# A minibinder on the MI domain of Arabidopsis eIF4G

The binder covered a mostly helical surface near the C-terminal end of the target, the MI domain of eukaryotic translation initiation factor 4G from Arabidopsis thaliana. This surface combined hydrophobic side chains and helical glycines with several charged residues. Every structure and binding outcome here was computed rather than measured.

Target sequence: QLENLSLSAIKEYYSARDENEIGMCMKDMNSPAYHPTMISLWVTDSFERKDKERDLLAKLLVNLVKSADNALNEVQLVKGFESVLKTLEDAVNDAPKAAEFLGRIFGKSVTEKVVTLTEIGRLIQ

Starting binder, 65 residues in three helices: DEQMIRIAKAGAIYPYGNANLEDARDLLKTEEEIAANAPPEKKDMFREIVDFAREQLEEAERRLA

In silico complex, binder last:
């Protein structure tokens, strides 16, 4: 239900590149508590995509946190990252480079200052 | 620890190689503080992460010198 909506939204985003449509989808879902799960689904799905889609996802997450209406916040992003880390061993079995892919997303997020390096350190310890 | 080192190394290439040098120096200092405060059983993991990040910063400084 929300899972299908989340995955459909990101698949459409990779095609149409329309950030406004993502924002509208999130508002229609009207479930801010689901945002961390949505993020974890998007990140995990990206492990089987190509480099371009992973770059698009990293940029989208940054833009959603930085958006004027604050569609995502740092707490939700960190919780989503934490959720991905909990299932990373399984993800590596299916996509051997999943750890590196996740690291690239973390690096862009820190560089763009939407998450602190201190929070990333807490998550990996 | 192996997967976490892979994550951290991949993440370090972007901020230390692509950020301005002042931001990169601040990030290295933060990474060193995280390592200093890490649990005893994680100290070796974070030391490896700090060493890699320092290498990335030094490479960036050399390219911009």
């Amino acid at each position: 239900q929300l899972e299908n909506l989340s995955l459909s939204a990101i698949k459409e985003y990779y095609s149409a590149r329309d950030e406004n449509e993502i924002g509208m989808c999130m508002k229609d879902m009207n479930s801010p508590a689901y945002h961390p799960t949505m993020i974890s689904l998007w990140v995990t799905d990206s492990f089987e995509r190509k480099d371009k889609e992973r770059d698009l996802l990293a940029k989208l997450l940054v833009n959603l946190v930085k958006s004027a209406d604050n569609a995502l916040n740092e707490v939700q992003l960190v919780k989503g990252f934490e959720s991905v880390l909990k299932t990373l061993e399984d993800a590596v079995n299916d996509a051997p480079k999943a750890a590196e892919f996740l690291g690239r997303i973390f690096g862009k997020s820190v560089t763009e200052k939407v998450v602190t390096l201190t929070e990333i350190g807490r998550l990996i310890q | 620890d192996e997967q976490m080192i892979r994550i951290a190394k991949a993440g370090a290439i972007y901020p230390y190689g692509n950020a301005n040098l002042e931001d990169a120096r601040d990030l290295l200092k933060t990474e060193e503080e995280i390592a200093a405060n890490a649990p005893p059983e994680k100290k070796d993991m974070f030391r490896e992460i700090v060493d890699f990040a320092r290498e990335q910063l030094e490479e960036a400084e050399r390219r911009l010198a």

Binder helix 1 lay across the target from Leu85 to Thr111, passing over Gly103 and Gly107. Helix 2 gathered around target Leu117, and helix 3 reached target Ile124 and Gln125. Each mutant was built on and compared with the best design so far, called the template. All residues numbered above 65 belong to the target.

## Helices 1 and 2 at the target's charged residues and Leu117

The first mutant combined R6K, G17E and E31W. Binder Arg6 had lain against target Ala99, formed a salt bridge with Glu100 and hydrogen-bonded to the Pro96 backbone. Gly17 had no steady partner, and Glu31 touched Leu117. The combination was predicted to be beneficial and became the template. Lys6 still touched Ala99 and Glu100 but lost both polar links, Glu17 paired with target Arg104, and Trp31 covered Leu117 and Ile124. The new charge pair or the larger nonpolar surface could explain the gain.

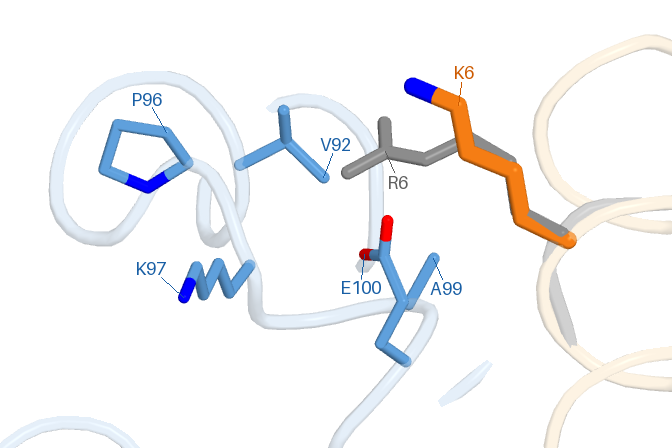
R6K near target Val92, Pro96, Lys97, Ala99 and Glu100, with the old side chain gray, the new one orange and target residues blue. Here and below, any dashes link polar atoms that lie close in one sampled model; some don't hold up in repeat predictions, and the text doesn't count them.

## Helix 3 beside target Ile124 and Gln125

M45I replaced a binder methionine that only grazed target Ile124 and Gln125. Applied to the template, it strongly disfavored predicted binding. Ile45 found no steady partner, and binder Ile34 came away from Leu117, Thr118 and Gly121, although Gln3 and Lys42 gained contacts. The branched side chain may have altered how helices 2 and 3 sat together.

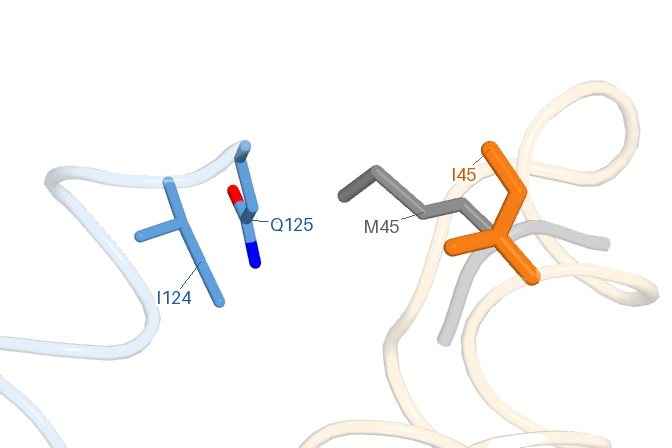
M45I beside target Ile124 and Gln125.

M45S put a small polar residue in place of the same lightly engaged methionine. On evaluation, this binder was expected to bind more weakly than the template. Ser45 made no lasting target contact, Met4 left Leu85, Trp31 left Ile124, and the Glu17 salt bridge disappeared. Both replacements disturbed other helices, suggesting that Met45, which was retained, helped position them.

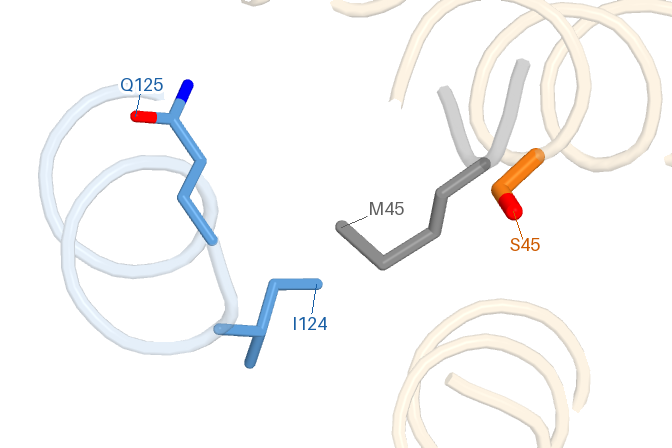
M45S beside target Ile124 and Gln125.

## Helix 1 along target Ala99 to Thr111

Y14Q, W31R and I49M came together. Binder Tyr14 had rested on target Gly107, Lys108 and Thr111, with a hydrogen bond to Lys108. Trp31 covered Leu117 and Ile124, and Ile49 brushed Ile124. Predicted affinity fell sharply, and the mutant could not be placed reliably on the target. Removing two aromatic contacts was a plausible cause, though no single substitution could be blamed.

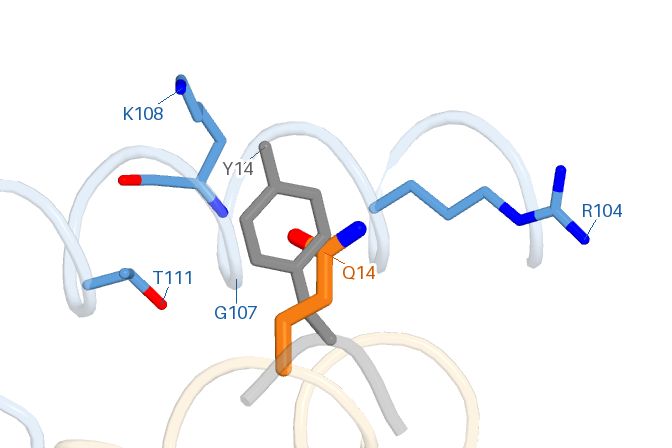
Y14Q with target Arg104, Gly107, Lys108 and Thr111.

G11Q and T30L changed a binder glycine that skimmed target Gly103 and Gly107 and a threonine that touched Leu117. Against the template, modelled binding was stronger, and both were carried forward. Gln11 reached Phe106, Gly107 and Leu117, while Leu30 stayed on Leu117. Elsewhere, Ile7 lost Gly103 and Tyr14 lost its hydrogen bond. Glutamine may have filled empty space, and leucine may have offered Leu117 a more hydrophobic partner.

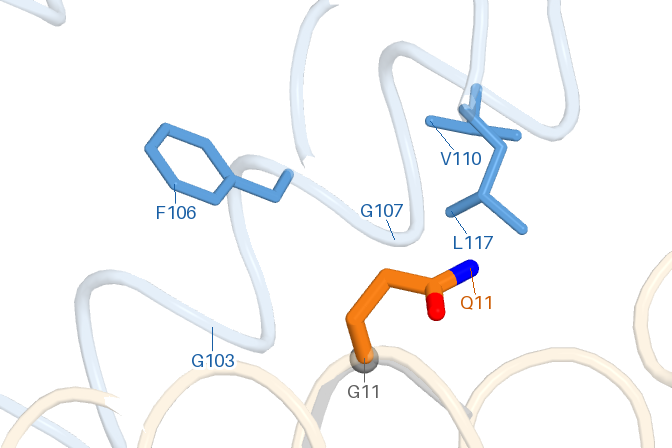
G11Q with target Gly103, Phe106, Gly107, Val110 and Leu117.

The next mutant carried I7A, R25K and V50A. Binder Ile7 had contacted target Leu88, Ala99 and Phe106, whereas Arg25 and Val50 had no steady target partners. The change helped predicted binding, and all three entered the template. Ala7 kept only Ala99, and Lys25 and Ala50 stayed off the interface. Binder Gln3 gained Leu88, Phe46 gained Gly121 and Asp23 hydrogen-bonded to Thr111, while Lys6, Gln11 and Ile34 gave up contacts. Smaller side chains may have let the binder settle differently, but the contacts offered no clear explanation.

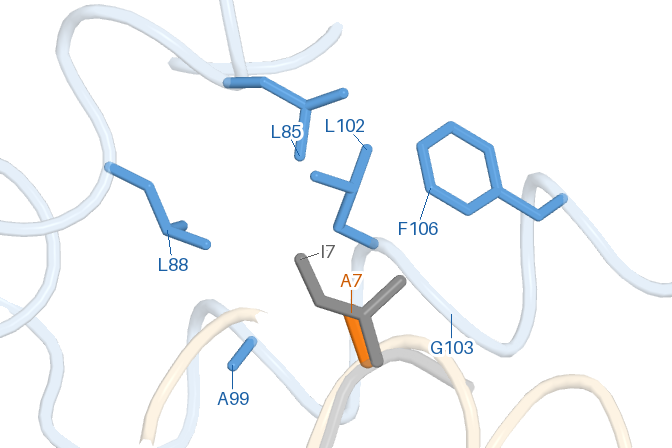
I7A with target Leu85, Leu88, Ala99, Leu102, Gly103 and Phe106.

K6V replaced a binder lysine that by now only brushed target Ala99. The substitution was predicted to be detrimental, so Lys6 stayed. Val6 sat against Ala99 and Glu100, but Ala7, Asp23 and Lys42 lost their contacts, and binder Asp1 came close to the like-charged Glu89. A long, positive side chain probably suited this acidic neighborhood better.

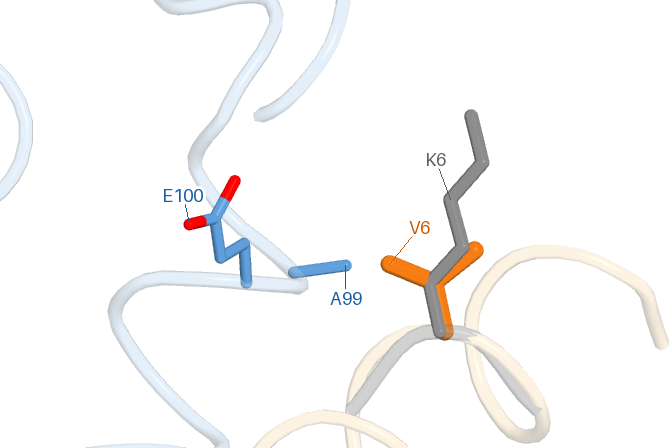
K6V beside target Ala99 and Glu100.

## The loop and helix 2 near target Val110 to Leu117

N20A shortened a binder loop residue in marginal contact with target Thr111. Applied to the template, it slightly favored computed binding and was kept. Ala20 touched Thr111 just as lightly. Binder Asp23 traded its Thr111 hydrogen bond for a salt bridge with Lys113, and Ala7 left Ala99, so the small benefit may have been indirect.

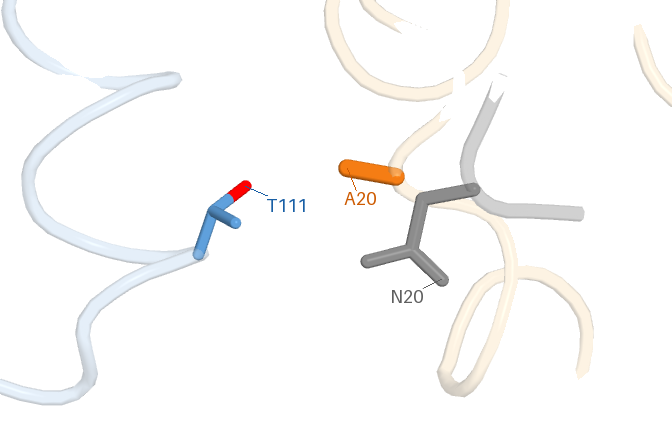
N20A beside target Thr111.

L27N, D44E and E59K were evaluated together. Binder Leu27 had lain against target Val110 and Leu117, while Asp44 and Glu59 had no steady target contact. This binder was predicted to bind far more weakly than the template. Asn27 scarcely reached either hydrophobic partner, Glu44 and Lys59 remained unengaged, and the Asp23 salt bridge broke. Loss of the leucine was the likeliest cause, although this mutant could not establish that.

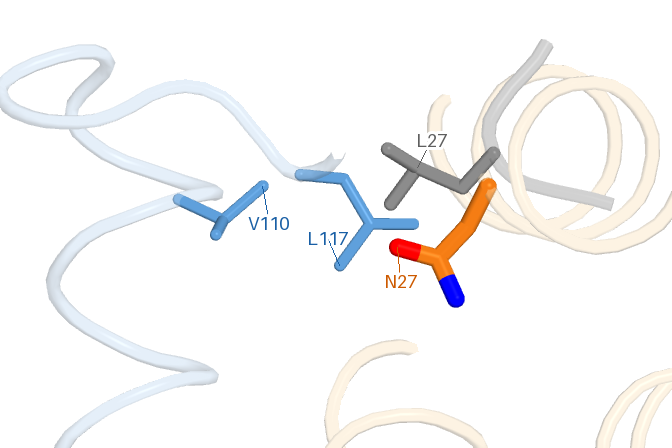
L27N beside target Val110 and Leu117.

## Contact positions across the three helices

Q11M, Y14F and F46Y altered three interface residues. Binder Gln11 had touched target Phe106 and Leu117; Tyr14 lay on Arg104, Gly107 and Lys108; and Phe46 met Gly121, Ile124 and Gln125. Predicted affinity dropped steeply, leaving no dependable model of the complex. Each substitution roughly preserved size while changing polarity, so the placement of polar groups may have mattered at one or more sites.

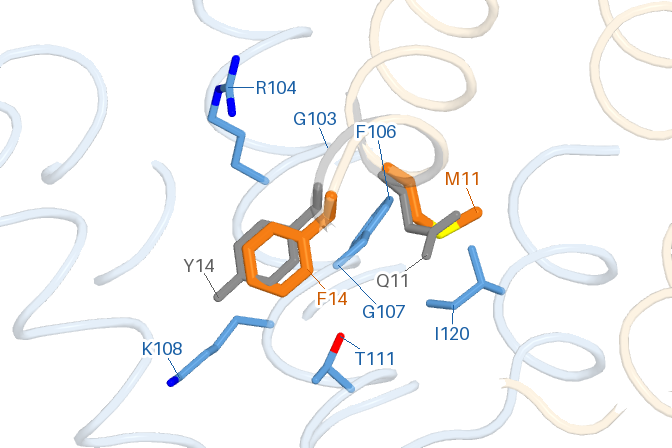
Q11M and Y14F with target Gly103, Arg104, Phe106, Gly107, Lys108, Thr111 and Ile120.

K42Y put an aromatic ring where a binder lysine had leaned on target Gln125. Compared with the template, expected binding was far weaker. The binder's position became too uncertain to read new contacts. A bulky, neutral ring apparently could not stand in for the flexible, charged lysine.

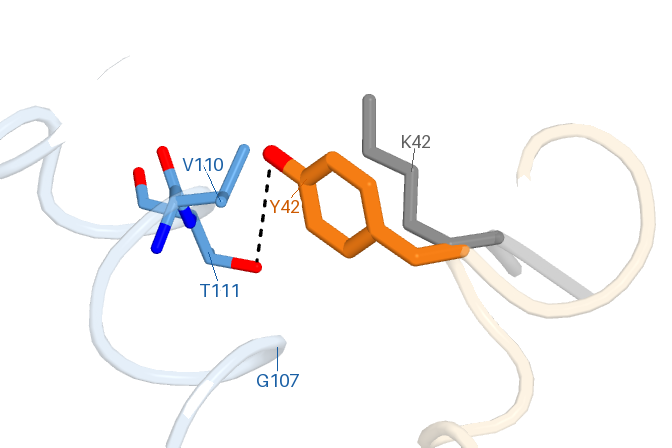
K42Y with target Gly107, Val110 and Thr111, the old binder superimposed on the new pose.

Q11G restored the starting glycine, removing the binder side chain that touched target Phe106 and Leu117. The change hurt predicted binding badly. Gly11 made a backbone-to-backbone hydrogen bond with Gly103, but the side-chain packing was gone, and Met4, Tyr14 and Asp23 also lost contacts. This single reversal showed that Gln11 mattered in the modelled template, probably by filling space over Phe106.

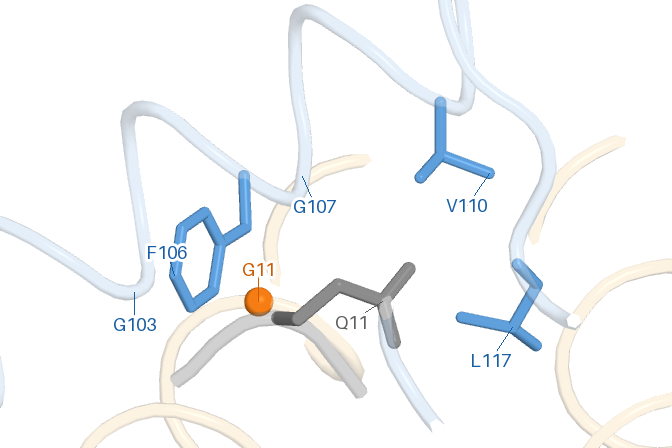
Q11G with target Gly103, Phe106, Gly107, Val110 and Leu117.

D23R reversed the charge of the binder aspartate paired with target Lys113. It was predicted to be highly detrimental, and no trustworthy binding arrangement emerged. Repulsion between arginine and Lys113 was a reasonable inference. Earlier templates had managed without the salt bridge, so its loss alone seemed an insufficient explanation.

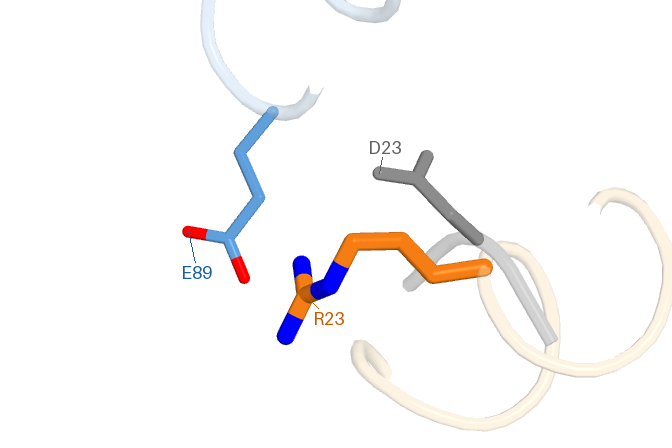
D23R with target Glu89, the old binder superimposed on the new pose.

A10S and A38T introduced hydroxyl groups at two binder alanines. Ala10 had sat against target Glu100 and Gly103, and Ala38, in a loop, grazed Gln125. Applied to the template, the pair strongly disfavored computed binding, and the binder had no well-defined placement. The close approach to Gly103 may have left little room for a polar group, but the threonine could also have contributed.

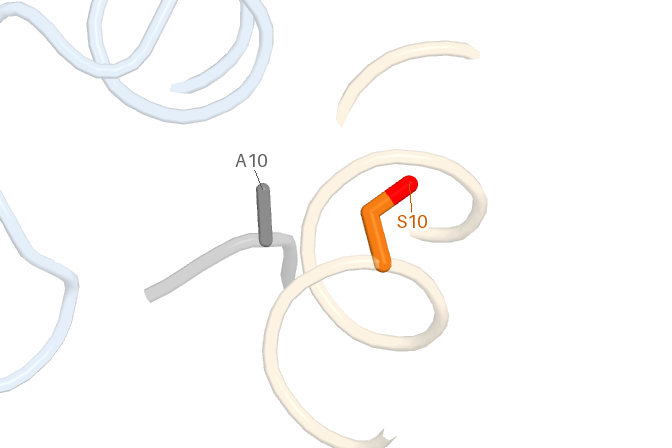
A10S, with the old binder superimposed on the new pose and no target residue near enough to draw.

L27N was then evaluated alone, again removing the binder leucine from target Val110 and Leu117. This binder was expected to bind far more weakly than the template. Asn27 only skimmed those residues, Tyr14 lost Arg104, and Asp23 lost Lys113. L27N was thus sufficient for a large predicted loss without D44E or E59K, presumably because an amide matched this nonpolar patch poorly.

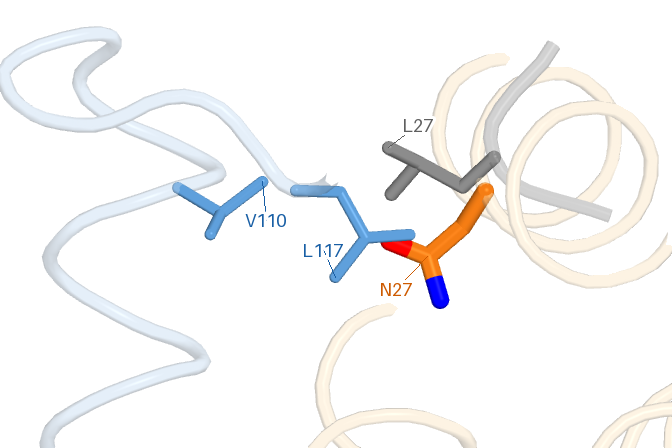
The single substitution L27N beside target Val110 and Leu117.

## The middle of helix 1 and the end of helix 2

P15F replaced a binder proline that had no steady target contact in the template. Predicted affinity rose, and the mutant became the template. Phe15 spread over target Gly107, Val110, Thr111 and Leu117. Binder Tyr14 regained Thr111, Ile34 reached Gln125, and Lys42 hydrogen-bonded to the Gln125 backbone. In exchange, Gln11 lost Leu117, Leu27 lost Val110, and the Asp23 salt bridge opened. The ring probably filled the space above the target glycine, and removing proline may also have steadied helix 1.

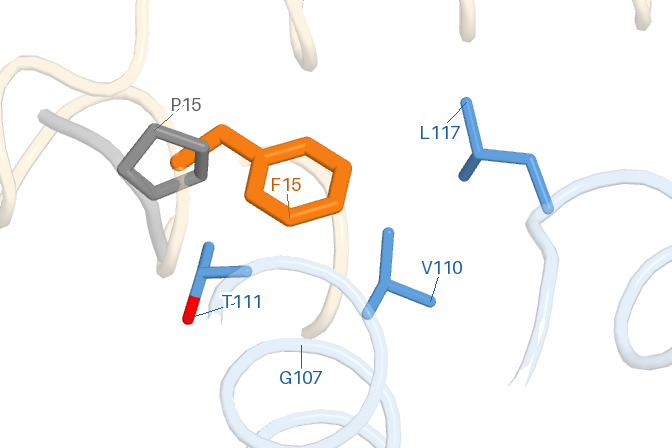
P15F with target Gly107, Val110, Thr111 and Leu117.

A35L enlarged a binder alanine in helix 2 that had no steady target partner. Against the template, modelled binding was slightly stronger, and the substitution was kept. Leu35 also stayed off the target, but binder Met45 now rested on Ile124. Any benefit probably came through packing within the binder.

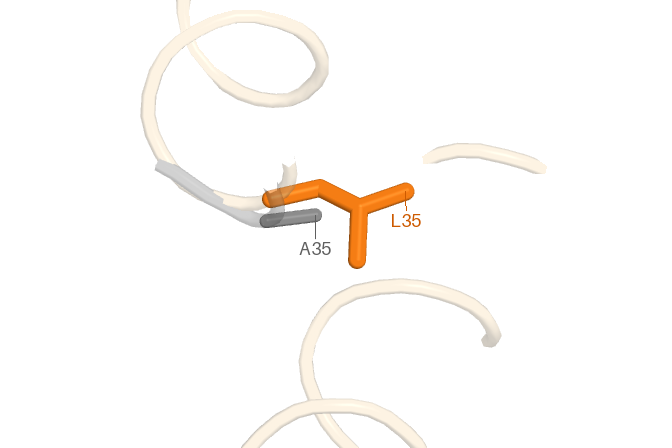
A35L, with no target residue near enough to draw.

A10R and F15N changed the binder alanine facing target Glu100 and Gly103 and the phenylalanine covering Gly107, Val110, Thr111 and Leu117. The change severely hurt predicted binding, and no reliable complex was obtained. Arginine may have crowded a tight site, and asparagine would have offered much less nonpolar surface. Their effects were not separated.

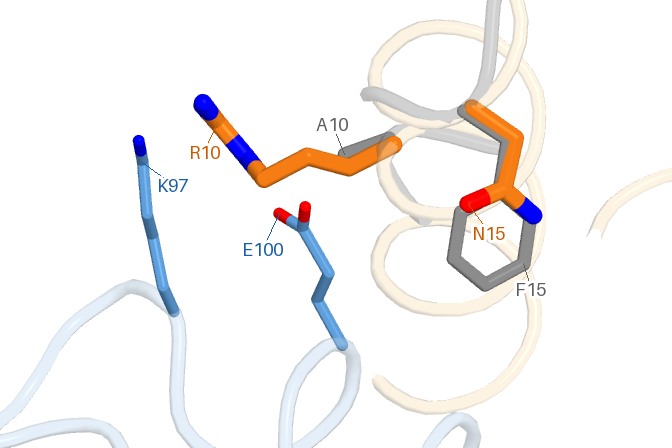
A10R and F15N with target Lys97 and Glu100, the old binder superimposed on the new pose.

## The whole interface

The best design was the template produced by A35L. It carried R6K, I7A, G11Q, P15F, G17E, N20A, R25K, T30L, E31W, A35L and V50A. Its predicted binding was far better than that of the starting design, and its interface was modelled with confidence.

Final sequence: DEQMIKAAKAQAIYFYENAALEDAKDLLKLWEEILANAPPEKKDMFREIADFAREQLEEAERRLA

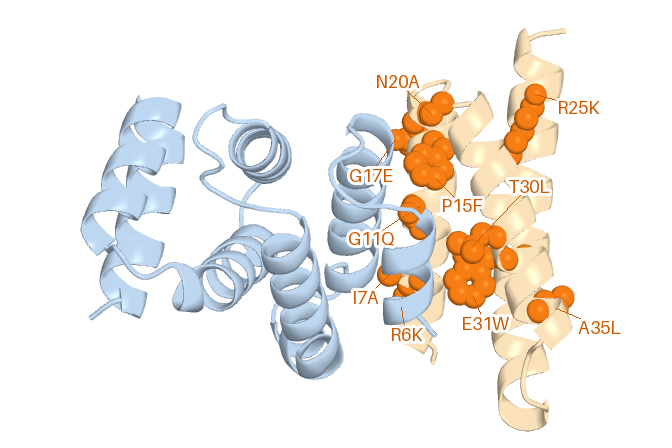
The final complex, with the target pale blue, the binder pale orange and side chains that differ from the start as orange spheres.

On binder helix 1, the predictions favored side chains that complemented the target's glycine-bearing helix: a small Ala10 against Gly103, Gln11 reaching Phe106, and aromatic Tyr14 and Phe15 over Gly107 and Thr111. Single substitutions supported Gln11 and Phe15, whereas Ala10 and Tyr14 were changed only in combinations. Gln3 and Met4 extended the interface to target Leu88 and Leu85. Complementary charges flanked the center, with Lys6 beside Glu100 and Glu17 paired with Arg104.

On helix 2, the favored designs placed hydrophobic Leu27 and Leu30 against target Leu117, with the clearest evidence for Leu27. Binder Trp31, Ile34, Met45 and Phe46 enclosed target Ile124 and Gln125, and Lys42 hydrogen-bonded to the backbone there.

The predictions argued against valine at binder position 6, glycine at 11, arginine at 23, asparagine at 27, tyrosine at 42, and isoleucine or serine at 45. Less directly, they argued against enlarging Ala10. Overall, they favored nonpolar cover from target Gly107 to Leu117, compatible charges around it, and care with lightly engaged residues that may hold the binder's helices in place.